# Side-Chain Swaps in a Minibinder Against a B30.2/SPRY Domain

The target was a B30.2/SPRY domain-containing protein from Clupeocephala.

Target sequence: MVTTLHNRPDNPKRFDRHNVVLGKDGFSSGRFYYEVKVKGKTRWTLGVARESIDRKGKITLSPEDGLCVVYLRDVNVYKASTSPHVLLSLREMPQKVGVFVDYEEGQVSFYDVEARSHIYSFTDCNFTEKLYPYFNPSGNAGGKNSAPLIISPVNHTH

Starting binder sequence: MDRSKYKFALAAPRPEDGTVRLFFRYRDENGKYKVQLVFIPLEEFEKKKYTEDQFYDLLEKELAQ

Predicted starting complex, target first:
Amino acid sequence: MVTTLHNRPDNPKRFDRHNVVLGKDGFSSGRFYYEVKVKGKTRWTLGVARESIDRKGKITLSPEDGLCVVYLRDVNVYKASTSPHVLLSLREMPQKVGVFVDYEEGQVSFYDVEARSHIYSFTDCNFTEKLYPYFNPSGNAGGKNSAPLIISPVNHTH
Amino acid sequence: MDRSKYKFALAAPRPEDGTVRLFFRYRDENGKYKVQLVFIPLEEFEKKKYTEDQFYDLLEKELAQ
């Protein structure tokens, strides 16, 4: 029961934020986890978004905008959306990224699933709204970013 | 190992992989929350009906490596 997110055809007039997909269900308590296969992609954004996030306006990928995300830009530039955004030093390009959230503890953690290694954690978050899984497969980049995101079912427990 | 440093958080079956991911929360030396993953076969998870104490036994084996 995996979900596949395909890139839309390239459109030079389309902003990157228009490729964003939110998970079907939002969560306001407990712990939840999902995995995303990112193999073959050169650009993507993954994490969680608050229910109140402004999807129509400018999104600067910041905690103030309600986003806790890790993203890949260009071939190998990985960052986390802290204030300011931080560059991540990864030993290998992840093929599958795990996203773990503990709502009450205010934690969002990212893992390289196959390497069993930690990527980054947002801590001390004060969540007060429903959180949704957040996915951006980004544009196709003339075929260079055509691989899909493949999303596992969300696990949730209280 | 000191079990009190870890708190079991979630068992996440992945039928497509034939595994279950077990998550344990802990704080690192800088006070930042992290999660330790332990993988077990799905067939074993369904057969053995692990208790939470047995999840911690699996964690100890993982950390000893």

All structures and outcomes described here were predicted computationally, and none was checked by experiment.

## 1. R25H

The first candidate carried R25H in the binder's second strand, and its predicted affinity was lower than that of the starting design. R25 had rested against target F100 and formed salt bridges with target D102 and E105. The candidate could not be placed reliably on the target, but histidine, shorter and mostly uncharged, probably could not satisfy this acidic pair.

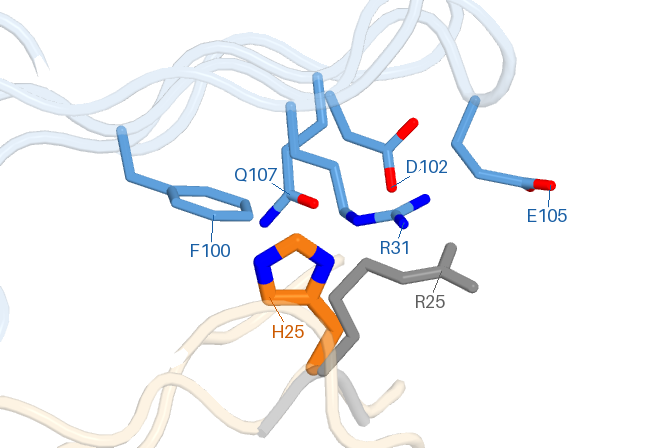
R25H laid onto the earlier design's pose, with the old side chain in gray, the new in orange and target R31, F100, D102, E105 and Q107 in blue. In every panel, a dashed line is a polar contact in that particular model; some don't hold up in repeat predictions, and the text doesn't count them.

## 2. P13A

With P13A in the binder's first strand, predicted affinity decreased. P13 had only grazed target N155, and the new complex was uncertain, so contacts did not explain the loss. Proline may have helped by restraining the local backbone.

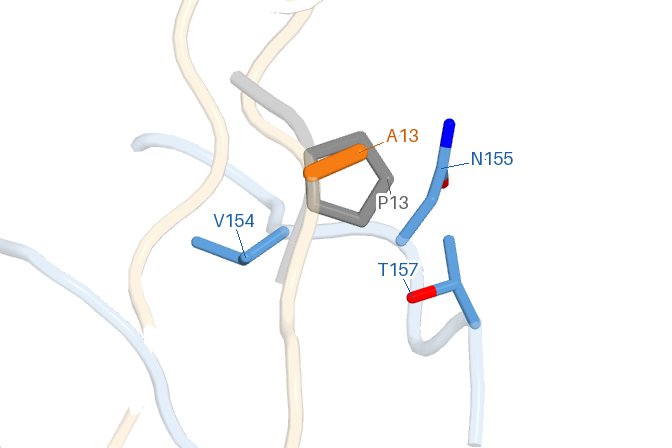
P13A beside target V154, N155 and T157.

## 3. F23T

The second-strand swap F23T was inferior by the score to the starting design. Binder F23 had lain against the rings of target Y33 and F100. No dependable arrangement emerged for threonine, which was plausibly too small and polar to cover this aromatic patch.

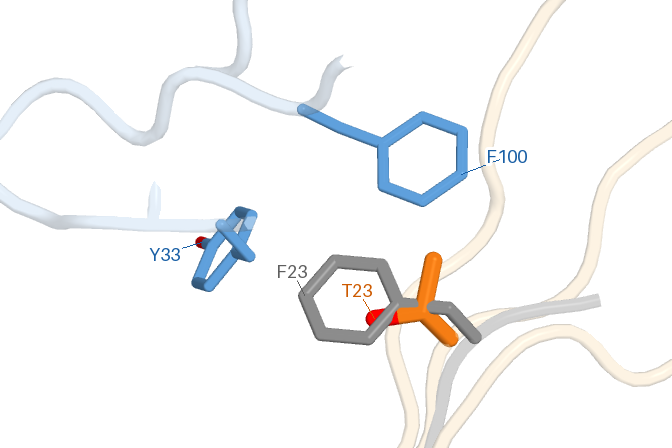
F23T with target Y33 and F100.

## 4. E16K

Reversing a charge in a binder loop with E16K lowered predicted affinity. E16 had made only marginal contact with target V2 and S152, and the lysine candidate had no well-defined binding mode. An electrostatic effect was possible, but the contacts left the cause open.

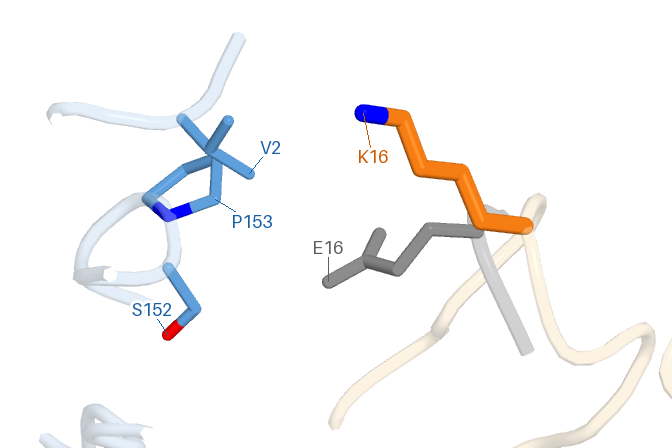
E16K near target V2, S152 and P153.

## 5. F39L

F39L, in the binder's third strand, left predicted affinity about the same and was not kept. F39 had touched target V113 and R116, whereas leucine reached only R116, and binder L10 also lost contact with target N155. In this background, the smaller hydrophobic residue appeared sufficient.

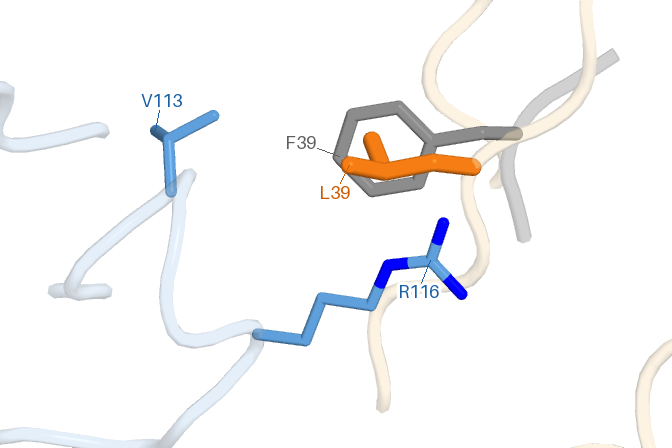
F39L with target V113 and R116.

## 6. L37D

Predicted affinity was lower with L37D, also in the third strand. Binder L37 had leaned on target Y111. Although the position of the aspartate could not be established, putting a charge beside an aromatic ring probably sacrificed hydrophobic contact and incurred a desolvation cost.

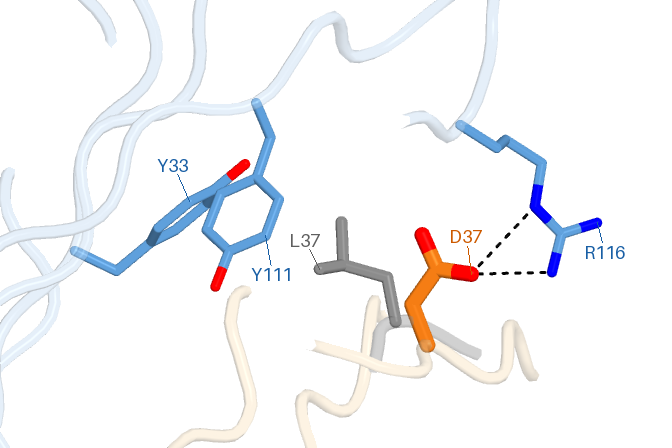
L37D near target Y33, Y111 and R116.

## 7. A9F

The candidate bearing A9F in the first strand was inferior by the score. Binder A9 had hydrogen-bonded through its backbone to target R31 and sat against target F100. The candidate yielded no trustworthy complex, perhaps because a bulky ring could not fit where the backbone approached the target so closely.

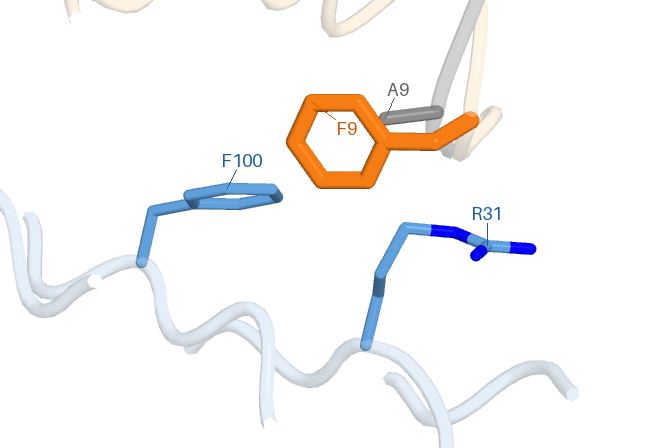
A9F superimposed on the earlier design's pose, with target R31 and F100.

## 8. E62K

Predicted affinity decreased when E62K was introduced into the binder's second helix. E62 had formed a salt bridge with target R116. The new geometry was unresolved, but lysine would be expected to turn that attraction into repulsion.

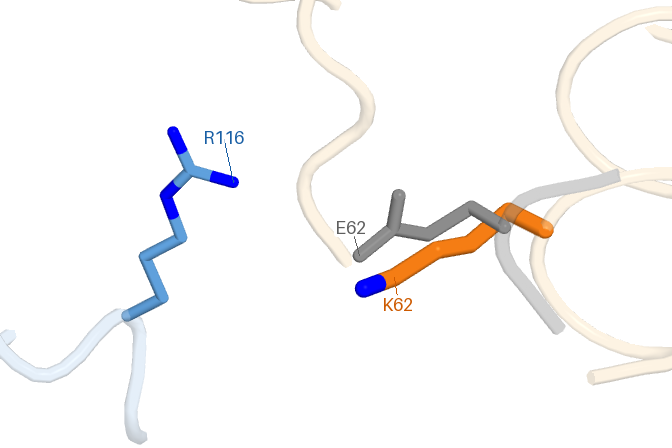
E62K with target R116.

## 9. V35T

The third-strand swap V35T gave a lower predicted affinity, leaving the starting sequence as the best design so far. Binder V35 had contacted target F100 and Y111, with a backbone hydrogen bond to the latter. The candidate's placement was uncertain, but since threonine resembles valine in shape, the likely penalty was a hydroxyl in a nonpolar setting.

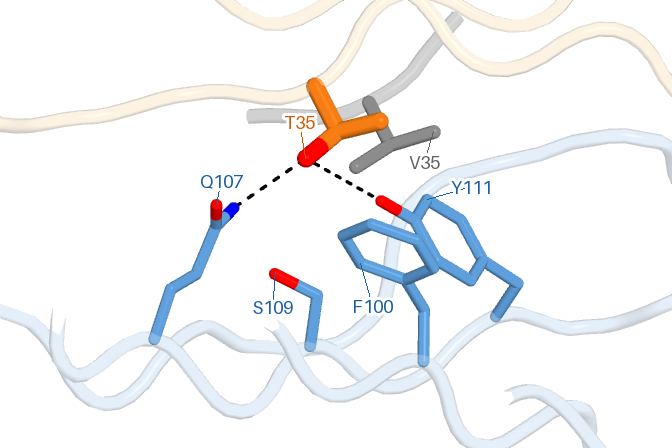
V35T among target F100, Q107, S109 and Y111.

## 10. L10M

With L10M in the first strand, predicted affinity increased greatly, and this candidate became the best design so far. Leucine had contacted target Y33, N155 and T157. Methionine gave up the first of these, kept the others and added target R31, F32, F100 and H156. Its longer, flexible chain apparently reached surface that branched leucine could not. Elsewhere, binder R21 gained contact with target Y33, and binder D17 lost its salt bridge to target K96.

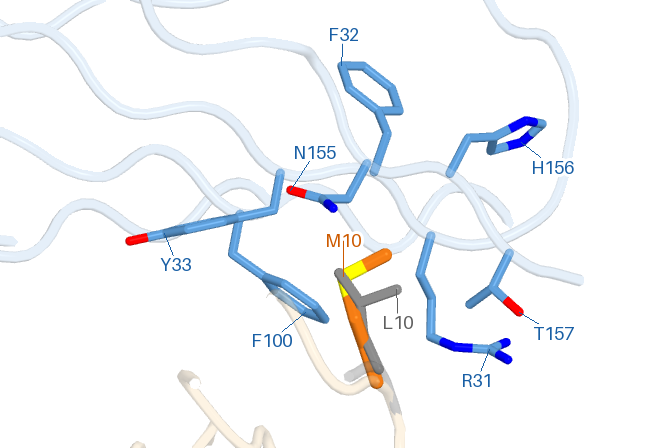
L10M with target R31, F32, Y33, F100, N155, H156 and T157.

## 11. F23R

Added to the L10M design, F23R was far inferior by the score. It removed the phenylalanine that met target Y33 and F100, and no reliable bound structure was obtained. Together with F23T, this suggested that the patch disfavored polar side chains, whether short or long.

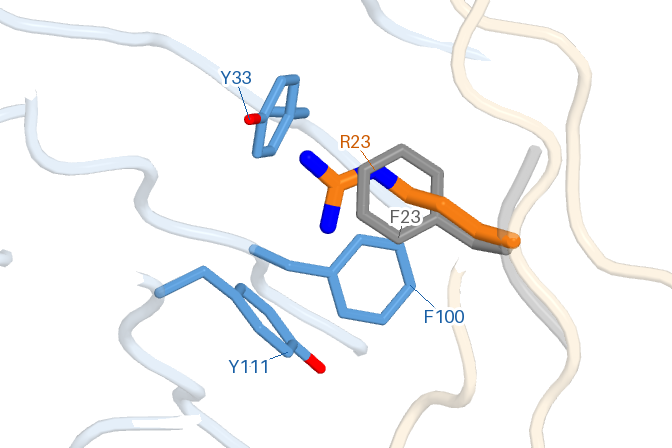
F23R overlaid on the earlier design's pose, with target Y33, F100 and Y111.

## 12. Y33W

Y33W, in the binder's third strand, decreased predicted affinity relative to the L10M design. There, the tyrosine had hydrogen-bonded to target D102, touched target E105 and Q107, and made a backbone hydrogen bond to Q107. Tryptophan retained only the packing against Q107, while contacts elsewhere were both gained and lost. The larger ring, lacking a hydroxyl, seemed less suited to this polar region.

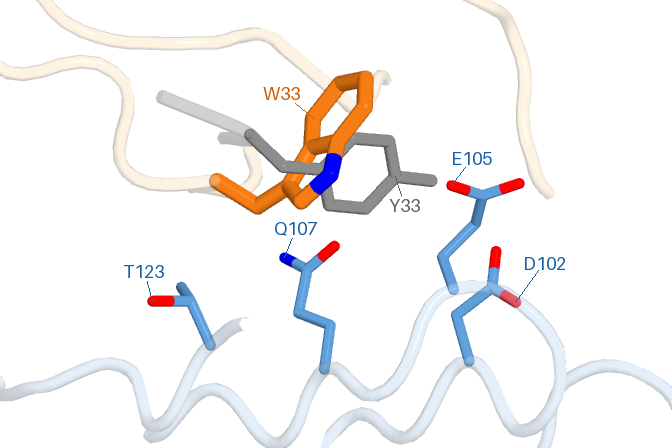
Binder Y33W beside target D102, E105, Q107 and T123.

## 13. F23I

The candidate combining F23I with L10M had a much higher predicted affinity than L10M alone and became the best design so far. Isoleucine met target Y33 and F100 just as phenylalanine had, so its partners alone did not explain the gain.

Around it, binder A9 and R25 gained contact with target F100, and binder M10 with target Y33. In exchange, binder M10, R14 and R21 lost packing against target H156, E35 and Y33, respectively. A compact hydrophobic residue with a strong preference for strands may have let its neighbors settle more closely onto the aromatic patch. Threonine shares that branching but is smaller and polar, which could explain its different result.

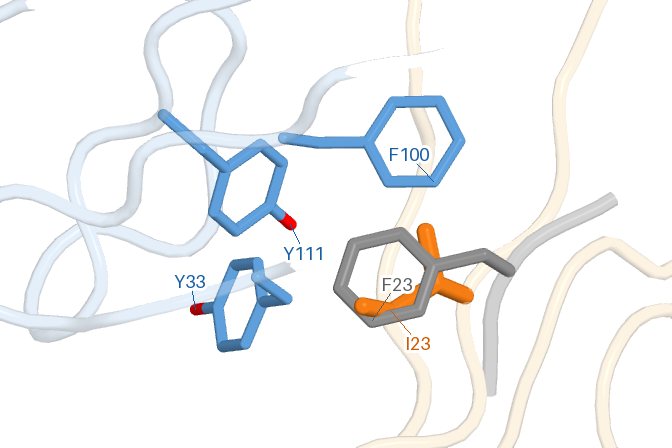
F23I with target Y33, F100 and Y111.

## 14. F39L

When F39L was repeated in the design carrying L10M and F23I, predicted affinity decreased sharply. F39 had again rested on target V113 and R116, but this time leucine made no persistent contact with the target. Binder M10 also lost target F32, and binder R25 no longer packed against target D102 and E105. The contrast with the earlier neutral result suggested that the adjusted interface depended more on the reach of the phenyl ring.

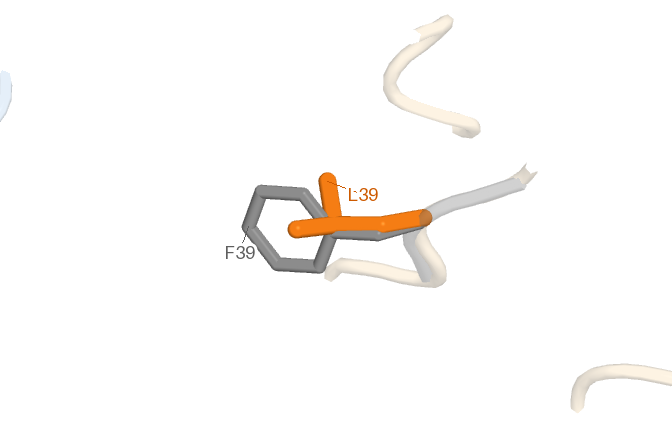
F39L with the old binder laid onto the new pose and no target residue near enough to be drawn.

## 15. L37M

Predicted affinity was essentially unchanged by L37M, and the swap was not carried forward. Both leucine and methionine contacted target Y33 and Y111, and binder F39 gained a contact with Y111. Set beside L37D, this implied that nonpolar character mattered more here than exact shape.

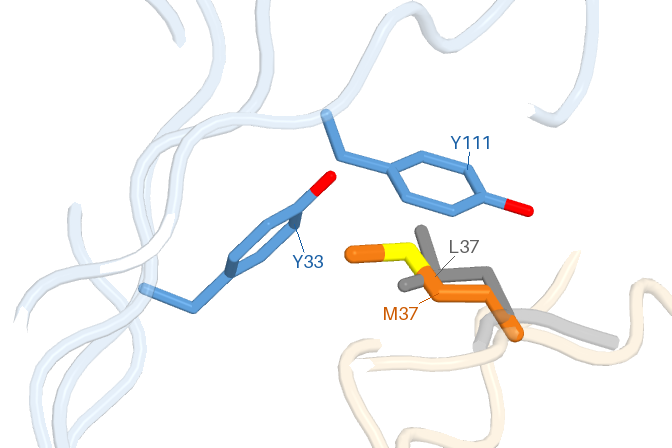
L37M next to target Y33 and Y111.

## 16. M10Y

The M10Y candidate was inferior by the score to the best design so far. Tyrosine kept all of methionine's partners except target F32, and added hydrogen bonds to target T157 and the backbones of H156 and T157. Nearby, binder R14 lost its salt bridge with target E35 and its packing against target Y33 and S152. New hydrogen bonds from binder P13 to target N155 and from R14 to target P153 evidently did not compensate. The rigid ring may have shifted the first strand where methionine could adapt.

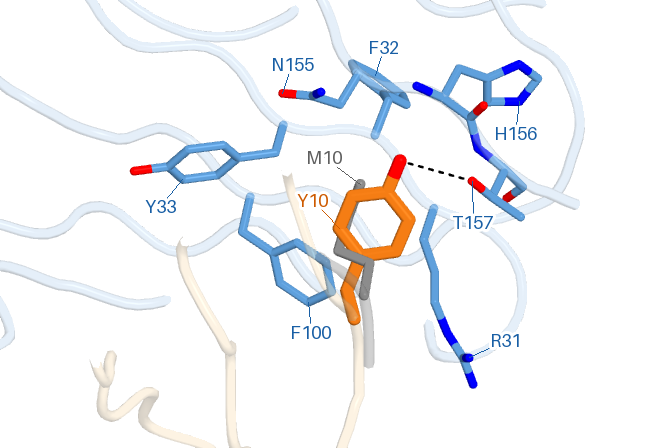
M10Y among target R31, F32, Y33, F100, N155, H156 and T157.

## The resulting design and the target's preferences

The best design overall carried L10M and F23I, and its predicted affinity was far higher than that of the starting design.

Final binder sequence: MDRSKYKFAMAAPRPEDGTVRLIFRYRDENGKYKVQLVFIPLEEFEKKKYTEDQFYDLLEKELAQ

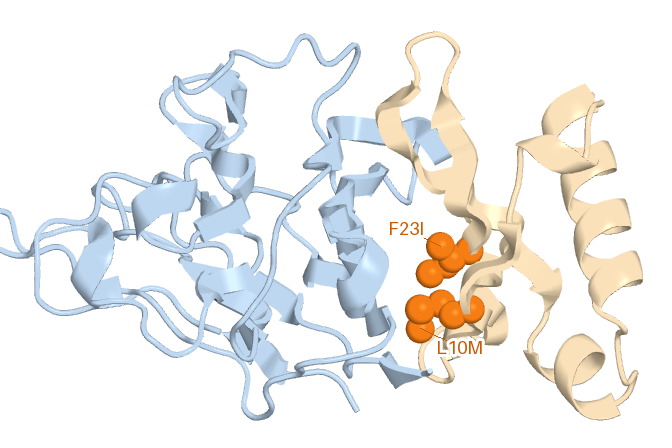
The whole final complex, with the target in pale blue, the binder in pale orange and the side chains changed by L10M and F23I as orange spheres.

The predictions favored a binder whose strands covered target Y33, F100 and Y111 with nonpolar side chains of suitable size. On the binder, this meant a small residue at position 9, flexible methionine at 10, compact isoleucine at 23, valine at 35, and leucine or methionine at 37. Phenylalanine was the safer choice at 39, against target V113 and R116.

Around this core, the modelled interface paired opposite charges: binder R25 with target D102 and E105, binder E62 with target R116, and binder R14 and R21, neither of which was varied, with target E35. The predictions also favored retaining binder P13, E16 and Y33. They argued against polar or charged residues at binder positions 23, 35 and 37, larger aromatic replacements at 9, 10 and 33, and swaps that removed the complementary charge at 25 or 62.